Binder design against Acinetobacter 3-hydroxyacyl-ACP dehydratase

This site mixes oily side chains with exposed backbone amides and carbonyls, so a binder has to cover a nonpolar surface without stranding the polar groups it takes away from water. The target is 3-hydroxyacyl-ACP dehydratase from Acinetobacter, an enzyme of fatty acid synthesis.

Target sequence: MGQFIPMAQCVAQEADKLQFKAKVNKELLAFEGHFPEFAVFPGVAQIAMVQQIISQYFASLGVIQRIEQLRFQNFILPDQEIFIVLEQTEQSMNFKLTNAAQDVVASGRLFFKDEQPKDQQS

Starting minibinder, 92 residues: DRLIELLKRLNRRTSDLTAESLDEAQDAEDEEGAREALERFIRKLRKLLERLAEEAGGDEEAIRIIRALFYYAYNDFLALIELLLINRERER

Predicted complex (target, then binder):
């Protein structure tokens, strides 16, 4: 019984901003079938981890329908600790992942079924 | 130091390409349109990485990293498109 992604622990809660931490253990199933000499926690696994948090803390939003301004700026290597910030805005939810050195790992804007893509009244 | 700078250049350019291509794929109305966006992504990604491999000038470690990033970016982009298409279908 293996886990695909880690469980994130909430470390701060504010009105429209939540912060989490997670350790990306080398035994996670997200590392299986990866590049043989350079195991990296894939971007789709990072998105799945963010969706898992949203399902727990913002269940009414449902599943991610669209991602804008998605950037993967640094790799997540096995056994690294990462920090996740989710910030709800009027039309979307922003996410940002950082590592222990405070480097940005990934960022983007998330949209859900009841929210329009970036331009509803163009 | 030099490897880190190469990774930063590759990551920035790759991230910009991924964002542009993901927007095209998400705006596609059907599977054929999404496939066309993927094909454009692959062509642009290949050209970018071929140019960077030429700049590496025979540095085998840099070339190995460039090949890994191509594999990683390609598979990640494909998996993201599939995830988002599945999510859109299930929320109907």
């Amino acid at each position: 019984m293996g886990q695909f992604i880690p469980m994130a622990q909430c470390v701060a809660q504010e009105a429209d901003k939540l912060q989490f931490k997670a350790k990306v253990n080398k035994e996670l199933l997200a590392f299986e079938g990866h590049f043989p000499e350079f195991a990296v926690f894939p971007g789709v696994a990072q998105i799945a981890m963010v969706q898992q948090i949203i399902s727990q803390y913002f269940a009414s939003l449902g599943v991610i329908q669209r991602i804008e301004q998605l950037r993967f700026q640094n790799f997540i290597l096995p056994d690294q600790e990462i920090f996740i910030v989710l910030e709800q805005t009027e039309q979307s939810m922003n996410f940002k992942l950082t590592n222990a050195a405070q480097d940005v790992v990934a960022s983007g804007r998330l949209f859900f079924k009841d929210e329009q893509p970036k331009d509803q009244q163009s | 130091d030099r490897l880190i700078e190469l990774l930063k250049r590759l990551n920035r350019r790759t991230s910009d390409l991924t964002a542009e291509s993901l927007d095209e794929a998400q705006d596609a109305e059907d599977e054929e349109g999404a496939r066309e966006a993927l094909e454009r992504f692959i062509r642009k990604l290949r050209k970018l990485l071929e140019r960077l491999a030429e700049e590496a000038g025979g540095d085998e470690e840099a070339i190995r990293i460039i090949r890994a990033l191509f594999y990683y970016a390609y598979n990640d982009f494909l998996a993201l498109i599939e995830l988002l298409l599945i999510n859109r279908e299930r929320e109907r």

All structures and outcomes here come from computation, and none has been checked at the bench. Each variant is built on and compared with the template, the best design up to that point. Replacements always refer to the binder, whose helices 1 and 3 face the target.

Variant 1. R64W and N87Y alter helix 3. Arg64 grazes target Glu37, while Asn87 rests on target Val63 and hydrogen-bonds to the target's Ile64 backbone and, through its own backbone, to Gln65. With these replacements, the target is predicted to find the binder a far looser partner. The model cannot place the complex reliably, so there are no new contacts to read. Either large ring could be responsible, and the template stays.

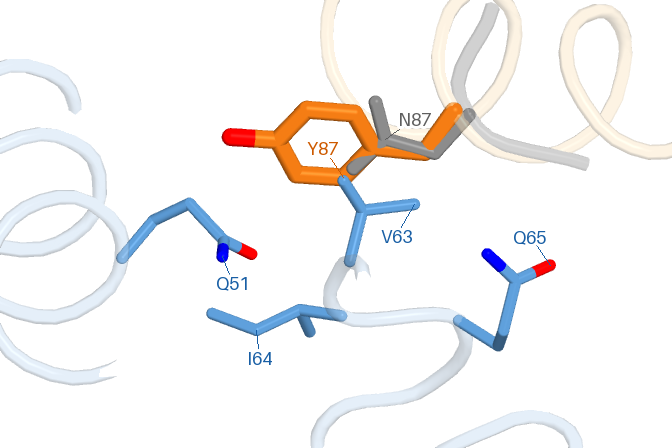
N87Y beside target Gln51, Val63, Ile64 and Gln65, with the old side chain gray, the new one orange and target residues blue. These views use one predicted model apiece and draw its polar contacts as dashes; a bond that most other predictions lack is treated as absent in the text.

Variant 2. S15G removes a helix 1 side chain that hydrogen-bonds to the backbone of target Phe72. For this variant, we'd expect weaker binding than the template's. Gly15 only brushes target Leu70 and Phe72, although binder Asp16 gains a salt bridge to target Arg71. The missing hydroxyl and glycine's poor helix propensity may both contribute.

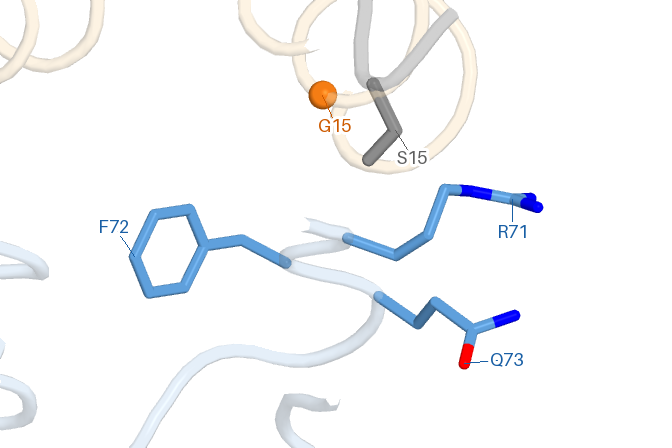
S15G near target Arg71, Phe72 and Gln73.

Variant 3. S15N puts an amide in place of the same serine, the partner of the target's Phe72 backbone. It likely makes the binder looser than the template. Asn15 keeps the hydrogen bond and adds contact with target Arg71 and Phe72, so the contacts do not explain the decline. Perhaps serine's size suits this spot better than either alternative, and Ser15 stays.

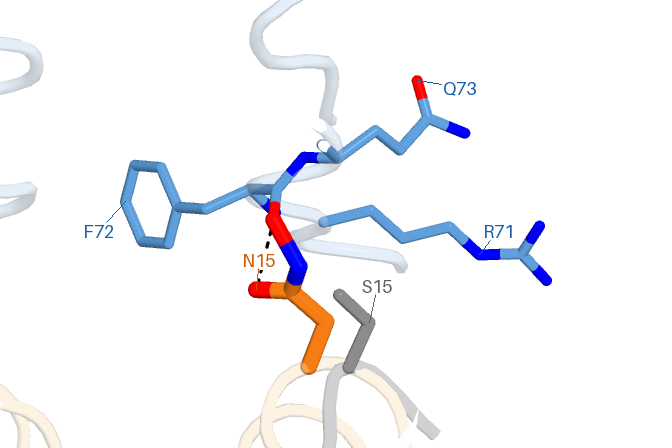
S15N with target Arg71, Phe72 and Gln73.

Variant 4. L83F and L84T change neighbors in helix 3. Leu83 hardly reaches target Val44 and Ile47, whereas Leu84 lies against target Ile64 and Ile67. Carrying both replacements, the binder is predicted to bind worse than the template. Phe83 meets target Ile47, Gln51 and Ile64, but Thr84 leaves the isoleucines and only skims target Gln65. Losing the leucine's nonpolar cover may outweigh whatever the ring adds, and the pair is dropped.

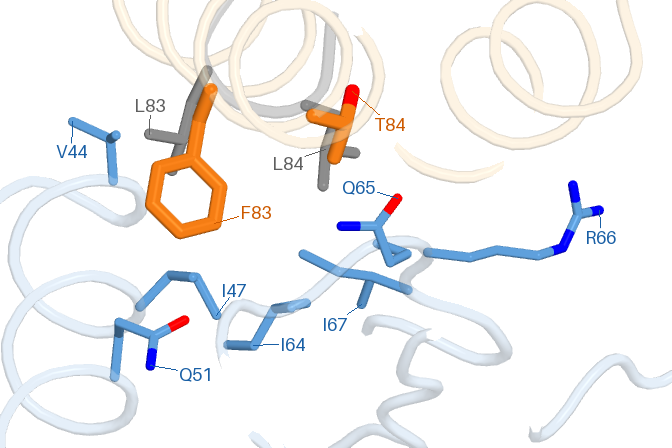
L84T and L83F among target Val44, Ile47, Gln51, Ile64, Gln65, Arg66 and Ile67.

Variant 5. N11S shortens a helix 1 residue that hydrogen-bonds to the backbone of target Phe72 and Gln73. The predicted call is no real difference. Ser11 keeps the Phe72 bond, loses the Gln73 bond and touches target Phe75. The full set of asparagine's bonds therefore seems dispensable, but with no clear gain the template stands.

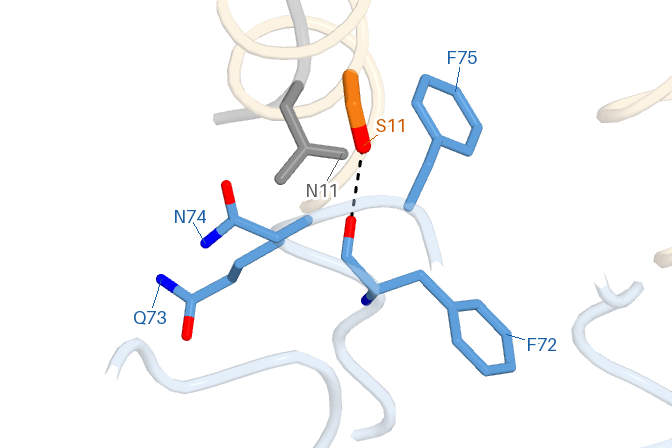
N11S alongside target Phe72, Gln73, Asn74 and Phe75.

Variant 6. N11M and N87L make both asparagines nonpolar. Asn11 bonds to the target backbone at Phe72 and Gln73, and Asn87 to target Ile64 and Gln65. If both go in, the target should find the binder a looser partner, according to the model. Met11 stretches along target residues Phe72 to Phe75, while Leu87 retains only the contact with target Val63. Both positions lose their hydrogen bonds, so this variant alone cannot assign the cost.

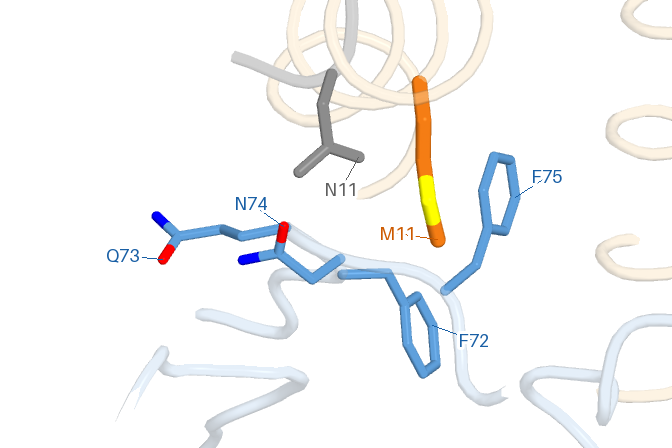
N11M against target Phe72, Gln73, Asn74 and Phe75.

Variant 7. N87L now comes alone, replacing the amide that bonds to the target's Ile64 backbone. We'd expect binding weaker than the template's. Leu87 still touches target Val63, but the bonds to target Ile64 and Gln65 vanish. Leucine is close to asparagine in size, which points to polarity as the missing property. This replacement could account for the decline in variant 6, and Asn87 stays.

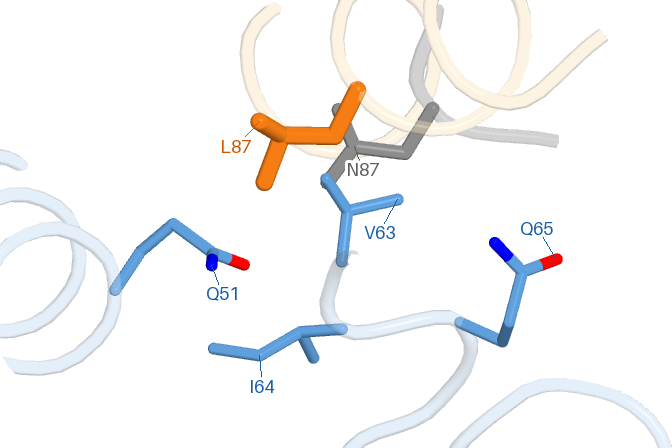
N87L next to target Gln51, Val63, Ile64 and Gln65.

Variant 8. I4E and L83F are combined. Ile4, in helix 1, has no lasting contact with the target, and Leu83 grazes target Val44 and Ile47. The pair likely makes the binder tighter than the template. Glu4 also stays clear of the target, while Phe83 reaches target Ile47, Gln51 and Ile64, this time with binder Leu84 intact. The ring plausibly fills space that leucine leaves open, though a contribution from Glu4 cannot be excluded. This variant becomes the template.

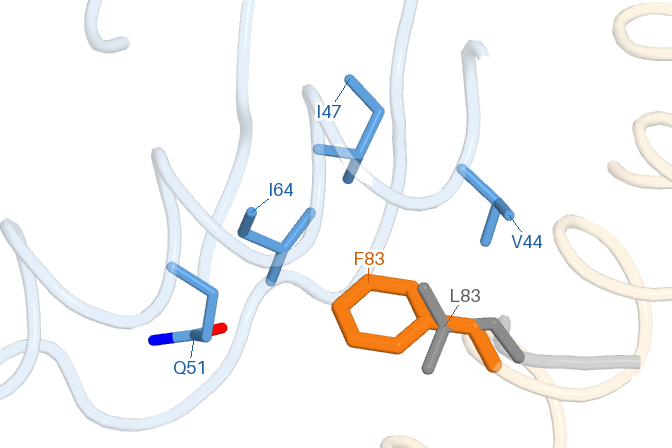
L83F with target Val44, Ile47, Gln51 and Ile64.

Variant 9. R67K and D76E both conserve charge in helix 3. Arg67 brushes target Phe35, and Asp76 sits against target Pro42 and Gly43, hydrogen-bonding to the backbone of Gly43 and Val44. Carrying them, the binder is modelled to bind worse than the template. Lys67 makes no persistent contact, and Glu76 holds only Gly43. Backbone NH groups at the start of a helix, like this target's Gly43 and Val44, welcome a well-placed carboxylate, and glutamate may overshoot. That effect is not isolated, and neither replacement is kept.

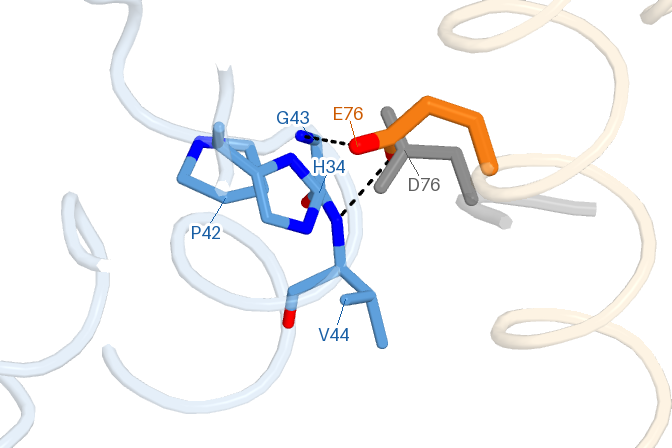
D76E near target His34, Pro42, Gly43 and Val44.

Variant 10. L69Y enlarges a helix 3 residue that currently touches target Phe38 and Phe75. The computed call is better, and Tyr69 enters the template. The ring touches only Phe75. Elsewhere, binder Leu3 reaches target Phe38, binder Lys8 reaches target Asn74, and binder Arg64 pairs with target Glu37, while binder Ser15 and Tyr72 lose hydrogen bonds. The gain belongs to this replacement, but its own contacts do not explain it; it may subtly reseat the helices.

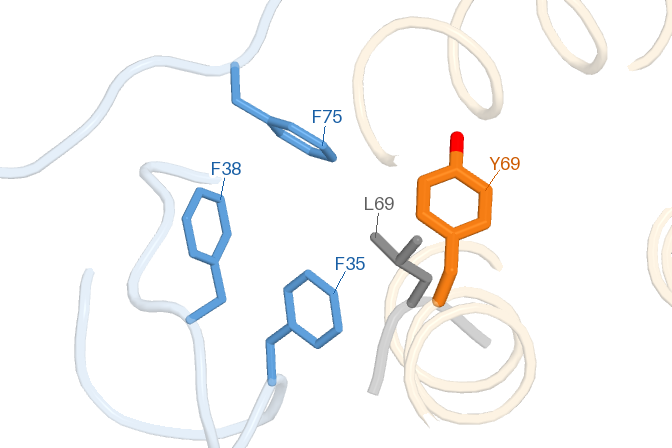
L69Y beside target Phe35, Phe38 and Phe75.

Variant 11. L7F, N87R and E91K come together. Leu7, in helix 1, touches target Phe35, Phe38 and Phe75, and Asn87 bonds to target Ile64 and Gln65. Glu91, in the terminal loop, bonds to the target's Val63 backbone and through its own backbone to target Lys113. With all three, the target is expected to find the binder a looser partner. Phe7 loses Phe35, Arg87 only skims target Gln51 and Val63, and Lys91 rests on Val63 without hydrogen bonds. Losing the polar anchors is a plausible cause, and the template stays.

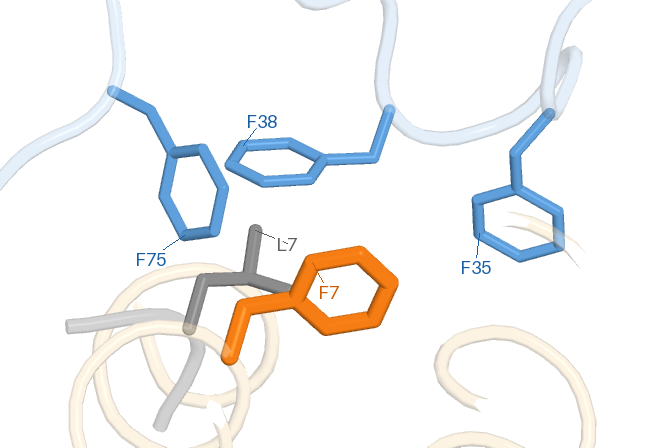
L7F among target Phe35, Phe38 and Phe75.

Variant 12. I65F and Y72F place phenylalanines in helix 3. Ile65 grazes target Glu37, and Tyr72 lies against target Phe35, Val40, Pro42 and Phe75. We'd expect binding on par with the template's. The binder's new Phe65 meets target Phe35 and Phe38, and its Phe72 keeps tyrosine's partners except Phe75. The hydroxyl may matter little here, or a gain and a loss may cancel. Neither is carried forward.

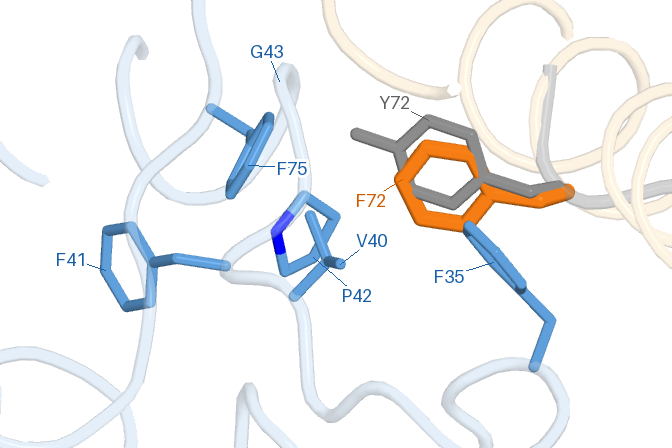
Y72F with target Phe35, Val40, Phe41, Pro42, Gly43 and Phe75.

Variant 13. E91L replaces the loop glutamate that bonds to target Val63 and Lys113. It likely leaves the binder looser than the template. Leu91 shifts to target Gln65 and makes neither bond, and binder Leu84 loses target Ile64. Together with Lys91 in variant 11, this suggests that the position prefers an acidic side chain, so Glu91 stays.

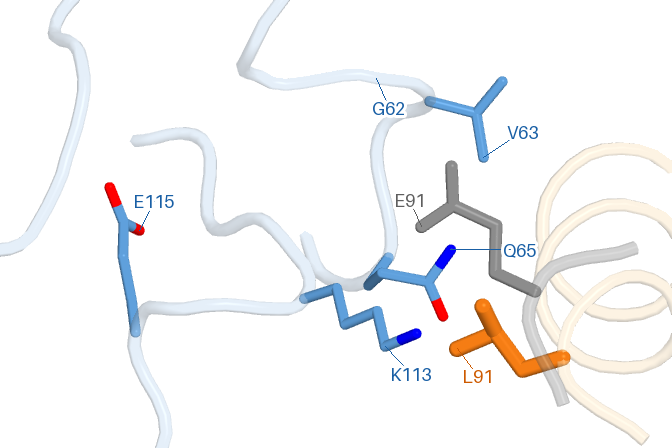
E91L near target Gly62, Val63, Gln65, Lys113 and Glu115.

Variant 14. L7F, D27I and F83I span both contacting helices. Leu7 touches target Phe35, Phe38 and Phe75, Asp27 forms a salt bridge with target Arg66, and Phe83 lies against target Ile47 and Gln51. Carrying this set, the binder is predicted to bind far worse than the template. Phe7 again misses Phe35, Ile27 loses touch with the target, and Ile83 scarcely reaches target Val44. A charge pair and a well-seated ring disappear together, which could explain the size of the drop. The set is discarded.

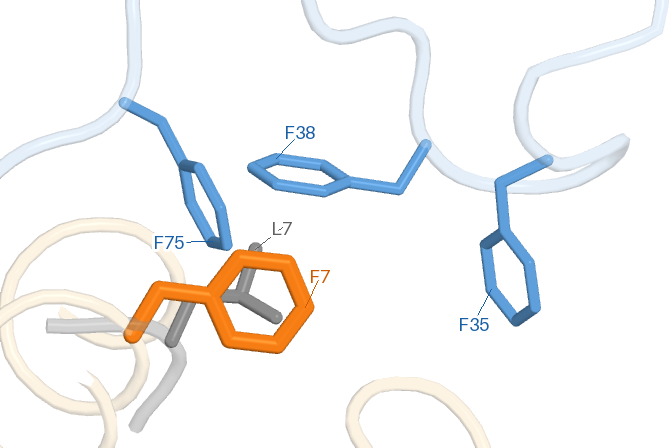
L7F facing target Phe35, Phe38 and Phe75.

Variant 15. K8R, N11M and D23E all fall in helix 1. In the current template, Lys8 touches target Asn74, Asn11 touches only target Phe75, and Asp23 brushes target Arg66, Ile67 and Glu68. The predicted call is better, making this the new template. Arg8 hydrogen-bonds to Asn74 and contacts Phe75, and Met11 lies along target residues Phe72 to Phe75. Glu23 meets Glu68 and bonds to the target's Gln69 backbone, while binder Arg12 gains a bond to the target's Gln73 backbone. Longer reach probably helps along this stretch, though no single replacement can take the credit.

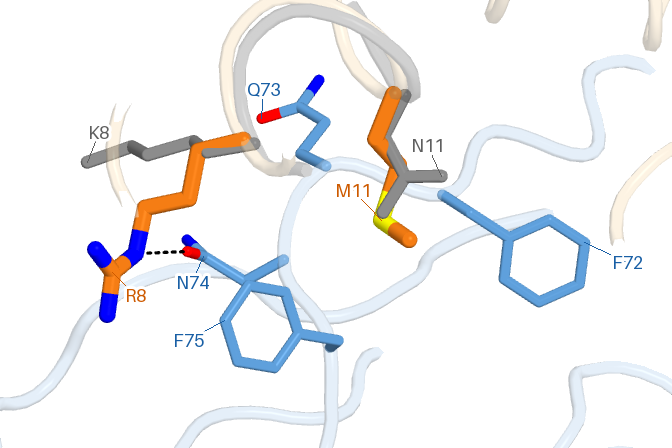
N11M and K8R along target Phe72, Gln73, Asn74 and Phe75.

Variant 16. E23P, D27E and N87R alter polar positions. Glu23 bonds to the target's Gln69 backbone, Asp27 pairs with target Arg66, and Asn87 bonds to target Ile64 and Gln65. If these go in, the target is predicted to find the binder a far looser partner. Pro23 and Glu27 make no sustained contact, and Arg87 keeps only target Val63. All three polar links are gone, and proline may also distort helix 1. The template stays.

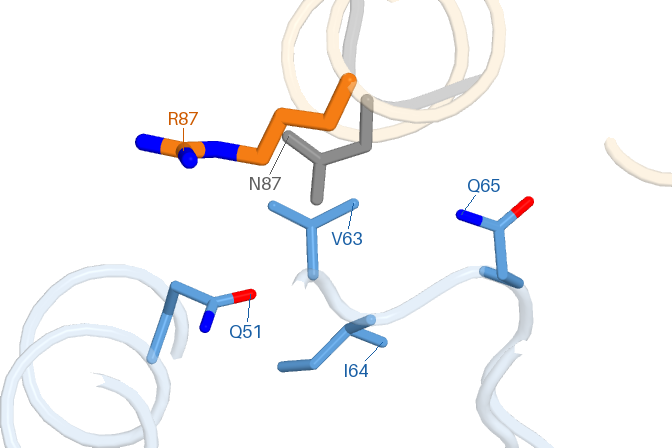
N87R beside target Gln51, Val63, Ile64 and Gln65.

The best design overall is variant 15, which carries I4E, K8R, N11M, D23E, L69Y and L83F. It is predicted to bind far better than the starting design, with a confidently modelled interface.

Final sequence: DRLEELLRRLMRRTSDLTAESLEEAQDAEDEEGAREALERFIRKLRKLLERLAEEAGGDEEAIRIIRAYFYYAYNDFLALIEFLLINRERER

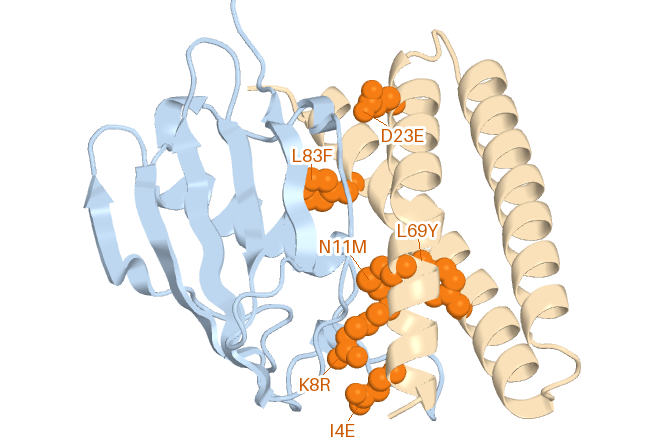
The whole final complex, with the target pale blue, the binder pale orange and side chains that differ from the start as orange spheres.

The predictions favor a nonpolar center held by polar groups of the right length. On helix 3, they favor Phe83 and Leu84 which, with Leu80, cover the target's Val44, Ile47, Ile64 and Ile67. Binder Tyr72 supplies a ring against target Phe35, Val40 and Pro42, and tyrosine is preferred to leucine at binder position 69, apparently for indirect reasons. The short polar residues Asp76 and Asn87 meet the target backbone at Gly43, Val44 and Ile64, and Glu91 is best left acidic.

On helix 1, the predictions favor Leu7 against the target's phenylalanines, a small Ser15, and Asp27 opposite target Arg66. As a group, the longer Arg8, Met11 and Glu23 suit the target stretch from Glu68 to Phe75. The changes to avoid are replacing Asn87 with a nonpolar or bulky residue, putting glycine or asparagine at binder position 15, and putting leucine at 91. On the less certain evidence of combined replacements, the predictions also disfavor shrinking binder positions 83 or 84, enlarging Leu7, lengthening Asp27 or Asp76, removing the charge at 27, and placing proline at 23.